User: The surface in question is a helical face, rich in charged side chains, on a phosphate transport regulator from Gammaproteobacteria. How does the starting nanobody cover it?

Target: MVVNFGIPEEMQEEFLHYVKRSLDAIHQAHRVIEEMDKLLETGFKGRELKLVNDMIQELDSIEDDTDQMQIKLRKMLYTIESRYNPIDVMFLYKIIEWVGVLADQAQRVGSRIELMLARS

Starting nanobody: QVQLQESGGGLVQAGGSLRLSCAASGSFIFTAEKGWYRQAPGKQRELVAAIDSYGDTRYANSVKGRFTISRDNAANTVYLQMNSLKPEDTAVYYCNVMRSRYSKNAADYWGQGTQVTVSS

Expert: CDR1 lies against target D24, R31 and the stretch from L51 to E58. CDR2 sits at target K20, D24 and H27, while CDR3 reaches R21, E58 and the area around D65. Numbering is sequential along each chain, with no antibody scheme. All structures and mutation effects here are computed predictions, not measurements.

User: What does S53L+Y54K do? Binder S53 grazes target D24, while Y54 rests on K20 and H27 and hydrogen-bonds to K20 and D24.

Expert: Predicted affinity falls far below that of the start, which remains the current lead. No reliable pose emerges. Lysine may be repelled by target K20, though the two mutations aren't separated.

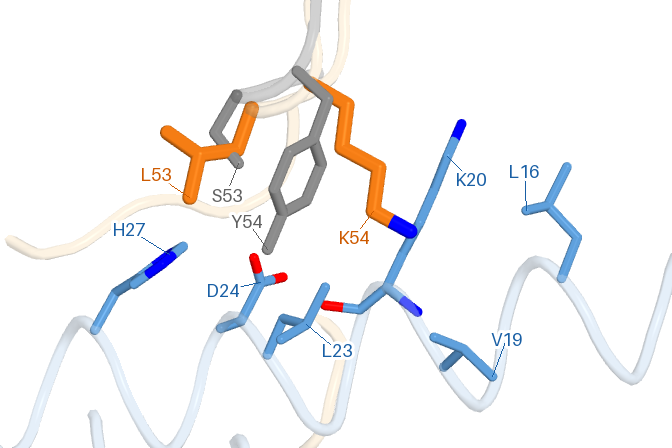
Y54K+S53L overlaid on the earlier pose near target K20, D24 and H27, with old side chains gray, new ones orange and target residues blue. Throughout, dashed lines are the polar contacts of just the one model drawn; the text goes by what most predictions agree on, which may be fewer bonds.

User: And S27T+R101I? S27 touches target L51, and R101's backbone bonds to target D65.

Expert: This mutant is less likely to bind, by the model. Its placement is uncertain, and the old contacts don't explain the drop.

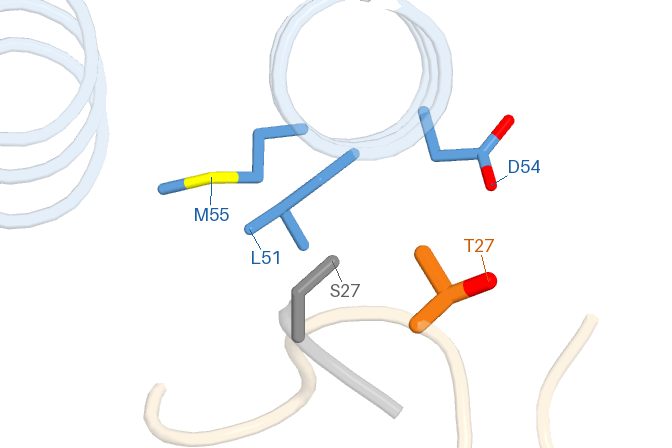
S27T on the earlier pose, beside target L51, D54 and M55.

User: What about F28L+T31D+R101Y? F28 lies on target D54, M55 and E58, T31 on D24, and R101 bonds to D65.

Expert: Predicted affinity is much lower, with no dependable pose. Aspartate beside target D24 could be repelled, and leucine offers less surface than phenylalanine.

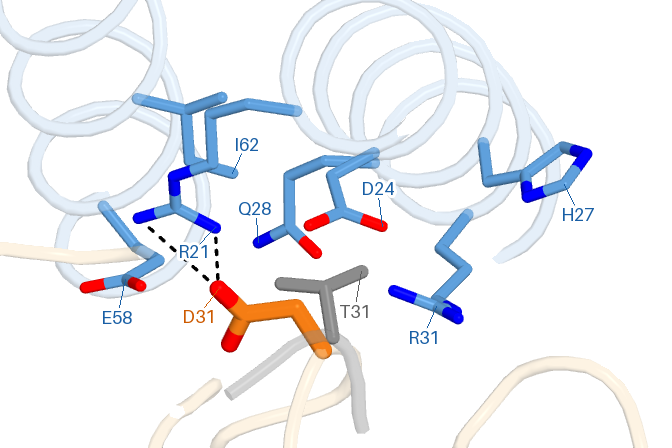
T31D with target R21, D24 and H27.

User: Y54N+S100I+Y102N? Y54 holds target K20, D24 and H27, S100 bonds to D65, and Y102 covers D65, Q68 and M69.

Expert: The model finds binding far less likely and cannot place the nanobody. Removing two aromatic rings probably costs considerable packing.

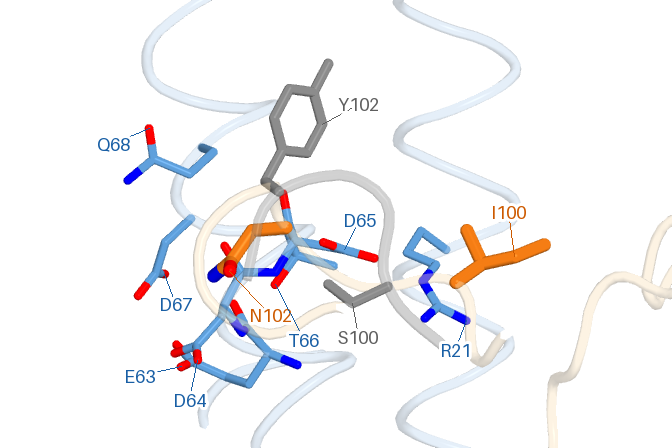
Y102N+S100I on the earlier pose, near target R21, D65 and Q68.

User: How does T31N+S100T fare? T31 touches target D24, and S100 hydrogen-bonds to target D65.

Expert: Predicted affinity is about unchanged, so the start stays the current lead. N31 still meets target D24, while T100 trades the hydrogen bond for contact with target R21. Small polar replacements seem tolerated here.

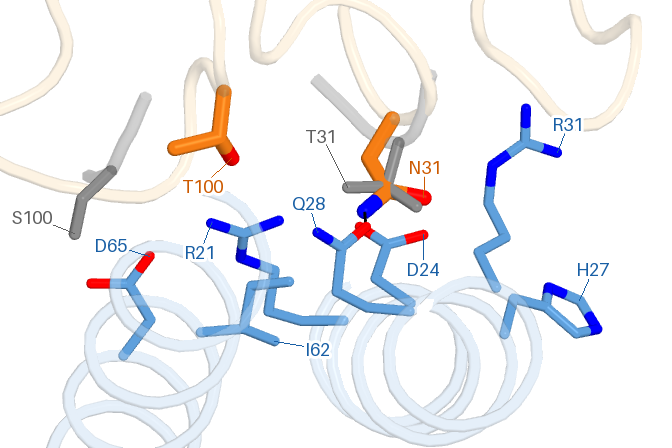
T31N+S100T with target R21, D24 and D65.

User: And S53G+Y102S? S53 skims target D24, and Y102 lies across target D65, Q68 and M69.

Expert: Binding becomes much less likely in the model, with no settled pose. Serine probably cannot replace the ring's packing, and glycine may loosen CDR2.

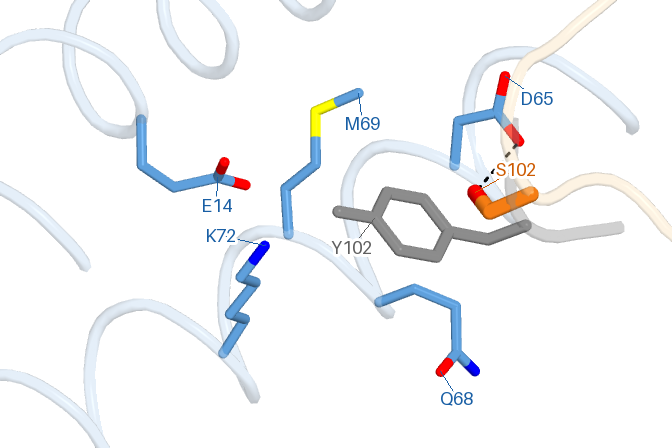
Y102S with target D65, Q68 and M69.

User: What of R99L+S100D+Y102H? R99 forms a salt bridge with target E58, and the other two bond to target D65.

Expert: Computed affinity drops steeply. The pose is unresolved, but losing a positive charge and adding a negative one plausibly suits this acidic patch poorly.

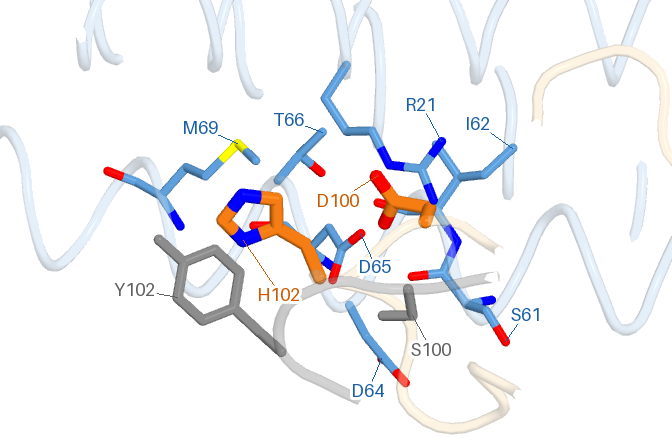
Y102H+S100D on the earlier pose, near target D64, D65 and M69.

User: S27F+R99K? S27 sits against target L51, and R99 pairs with target E58.

Expert: Predicted affinity is lower, and no clear pose forms. Lysine keeps the charge but may lack arginine's reach, or phenylalanine may crowd CDR1.

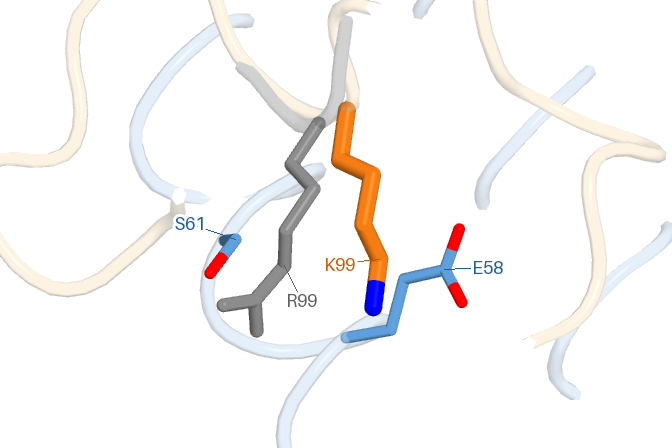
R99K with target E58 and S61.

User: What happens with S100A+R101F? Both original residues hydrogen-bond to target D65, R101 through its backbone.

Expert: By the model, this mutant is far less likely to bind and has no trustworthy placement. Two nonpolar side chains may be a poor match for the charged surface.

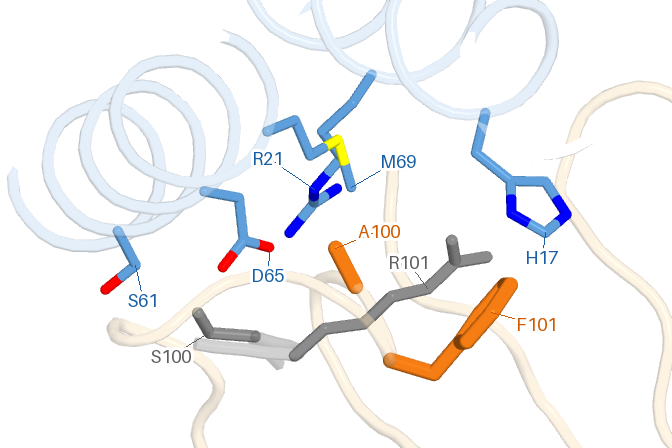
S100A+R101F on the earlier pose, near target R21, S61 and D65.

User: And Y54F+Y102K? Y54 hydrogen-bonds to target K20 and D24, and Y102 rests on target D65, Q68 and M69.

Expert: Modelled affinity is much lower, without a reliable pose. Phenylalanine lacks tyrosine's hydrogen-bonding hydroxyl, although the lost ring at binder position 102 could equally be responsible.

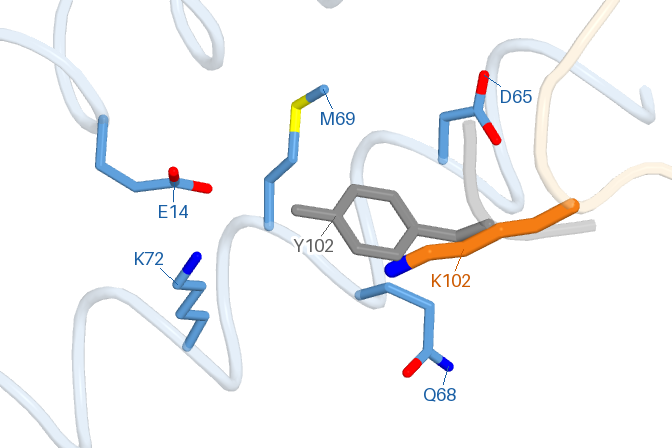
Y102K with target D65, M69 and K72.

User: What about I29V+T31I+A32S+M98V? Only T31 has a steady contact, with target D24.

Expert: Predicted affinity is far higher, making this the current lead. The pose shifts: the backbones of binder S27 and V29 bond to target R31, and that of F28 to target Q28. F28 leaves target E58, and F30 moves off R31 to lie among target D24, H27, Q28 and I62. S32 only brushes target D24, while I31 and V98 make no lasting contact. The gain may come from reseating CDR1, but no single mutation can be credited.

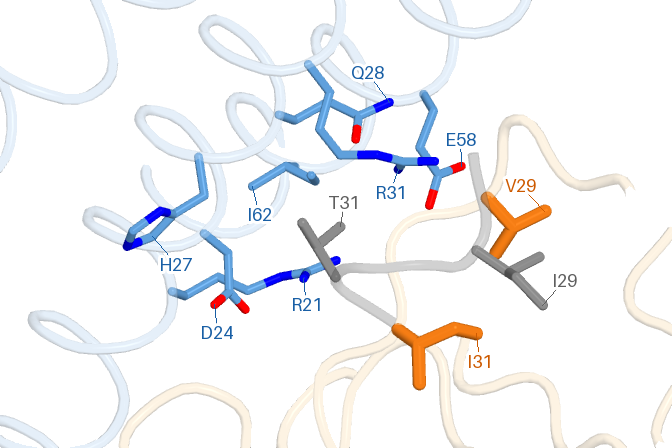
T31I+I29V with target D24, Q28 and R31.

User: On that lead, what does F30Y+R99G do? F30 nestles among target D24, H27, Q28 and I62, and R99 pairs with target E58.

Expert: The model rates binding much less likely and gives no firm pose. Glycine cannot form the salt bridge, and the added hydroxyl may not fit where F30 sits.

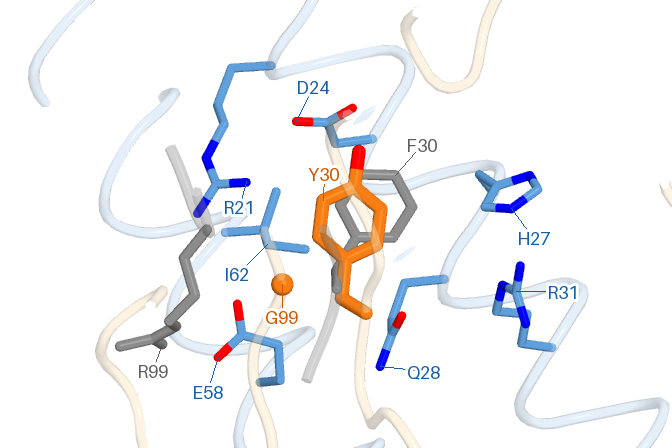
F30Y+R99G with target D24, H27, E58 and I62.

User: D56R+Y102F? D56 forms a salt bridge with target K20, and Y102 now leans on target H17.

Expert: Expected affinity falls sharply, and the placement is unclear. Reversing the charge beside target K20 is a likely cause, though the missing hydroxyl may contribute.

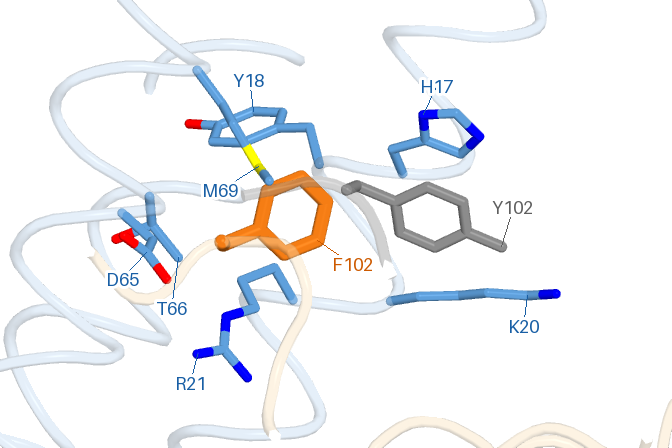
Y102F on the earlier pose, near target H17, K20 and R21.

User: And F30Y+Y54R? F30 touches target D24, H27, Q28 and I62, while Y54 lies on K20, L23 and H27 and bonds to D24.

Expert: This mutant is predicted to be far less likely to bind, with no convincing pose. Arginine may be repelled by target K20. Both mutants carrying F30Y fare poorly, but neither isolates it.

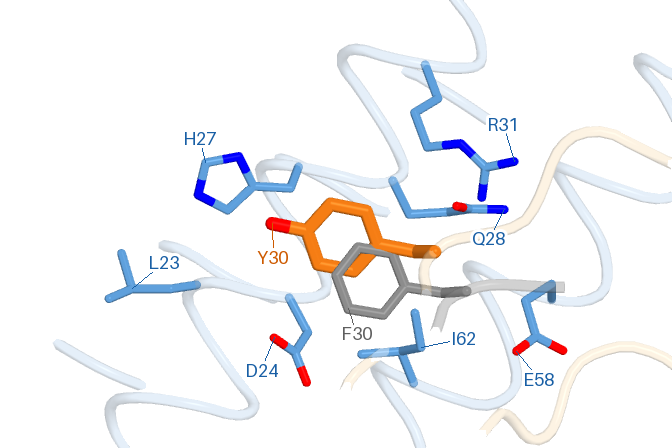
F30Y on the earlier pose, among target D24, H27, Q28 and I62.

User: How about S53Y+R101P? Neither residue steadily touches the target in the current lead.

Expert: Binding is more likely, by the model, and both mutations carry forward. Y53 rests against target H27, and binder S32 gains hydrogen bonds to target R21 and D24. The ring probably adds useful packing, while P101, still without steady contact, might stiffen CDR3.

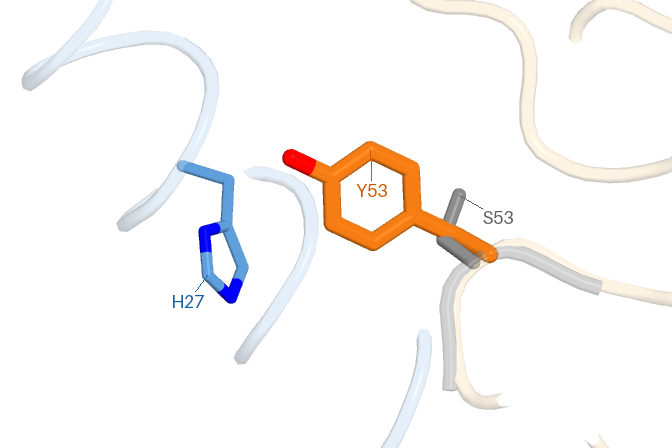
S53Y with target H27.

User: What does S27N+F30W+S100R do? S27's backbone bonds to target R31, F30 sits among D24, H27, Q28, R31 and I62, and S100 bonds to R21 and D65.

Expert: Predicted affinity is much lower. In a shifted pose, N27 bonds to target D54, W30 lies on target E58, and R100 bonds to target S61 but approaches the positive R21. Binder I31 gains contact with target D24, while F28 loses Q28, D54 and M55. Tryptophan's bulk may displace CDR1, with charge repulsion adding to the cost.

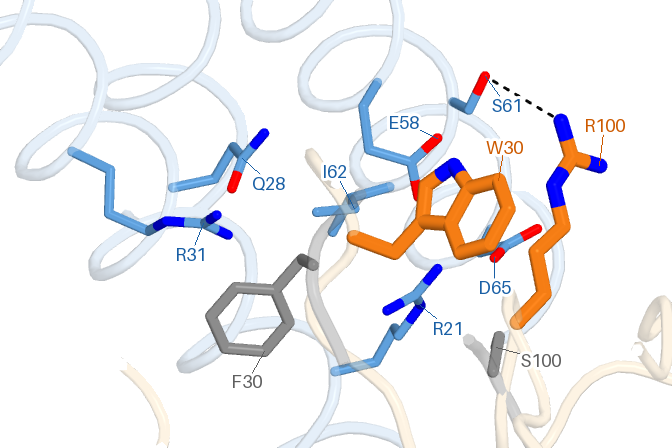
F30W+S100R with target R21, E58 and S61.

User: S27N+V29T+Y53V? The S27 and V29 backbones bond to target R31, and Y53 touches target H27.

Expert: The computed chance of binding drops a long way, leaving no clear pose. Valine may not reach target H27, and the other mutations could disturb CDR1's shape.

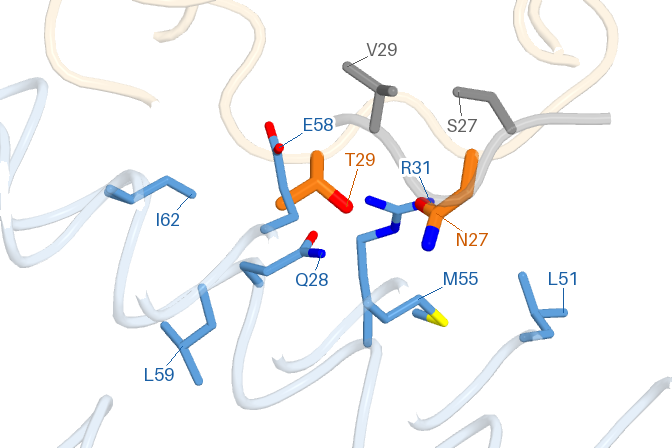
V29T+S27N on the earlier pose, near target Q28, R31 and M55.

User: And S103T+A106S+D108S? S103 touches and hydrogen-bonds to target D65, while the others have no steady contact.

Expert: Predicted affinity rises, so this becomes the current lead. T103 lies against target D65 without the hydrogen bond. Binder S100 exchanges its bonds to target R21 and D65 for packing against R21, S32 loses its bond to R21, and R99 comes near that same positive residue. These contacts don't explain the improvement.

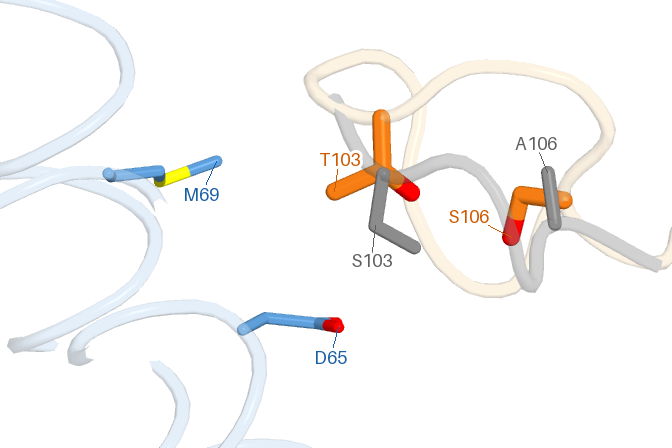
S103T+A106S with target D65 and M69.

User: Which design is best overall, and what does this target want?

Expert: The current lead, I29V+T31I+A32S+S53Y+M98V+R101P+S103T+A106S+D108S, is best, with far higher predicted affinity than the start and a confidently modelled interface.

Final nanobody: QVQLQESGGGLVQAGGSLRLSCAASGSFVFISEKGWYRQAPGKQRELVAAIDYYGDTRYANSVKGRFTISRDNAANTVYLQMNSLKPEDTAVYYCNVVRSPYTKNSASYWGQGTQVTVSS

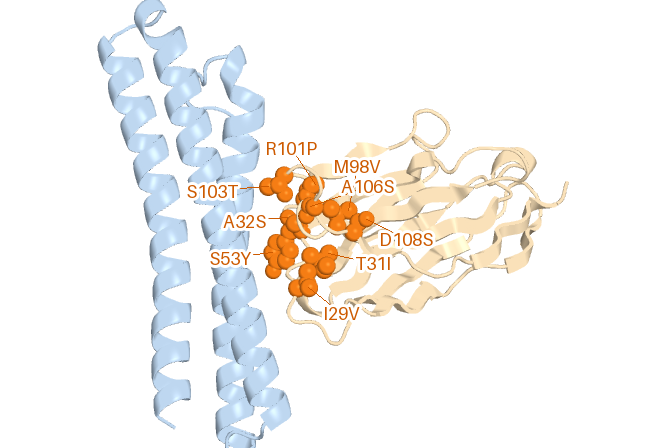
The whole final complex, with the target pale blue, the binder pale orange and side chains that differ from the start as orange spheres.

The predictions favor aromatic rings laid against the helices: binder F28 on target D54 and M55, F30 among D24, H27, Q28, R31 and I62, Y53 on H27, and Y102 on H17, K20 and R21. Binder Y54 supplies both packing and hydrogen bonds around target K20, L23 and D24. Complementary charges flank these rings, with binder D52 and D56 at target K20 and binder R99 at target E58.

They also favor a CDR1 backbone positioned to bond with target Q28 and R31, and small polar side chains at binder positions 32, 100 and 103. They disfavor replacing Y54 or Y102, enlarging F30, giving up R99, and putting positive charge beside target K20. Because every mutant combines mutations, each of these preferences remains an inference.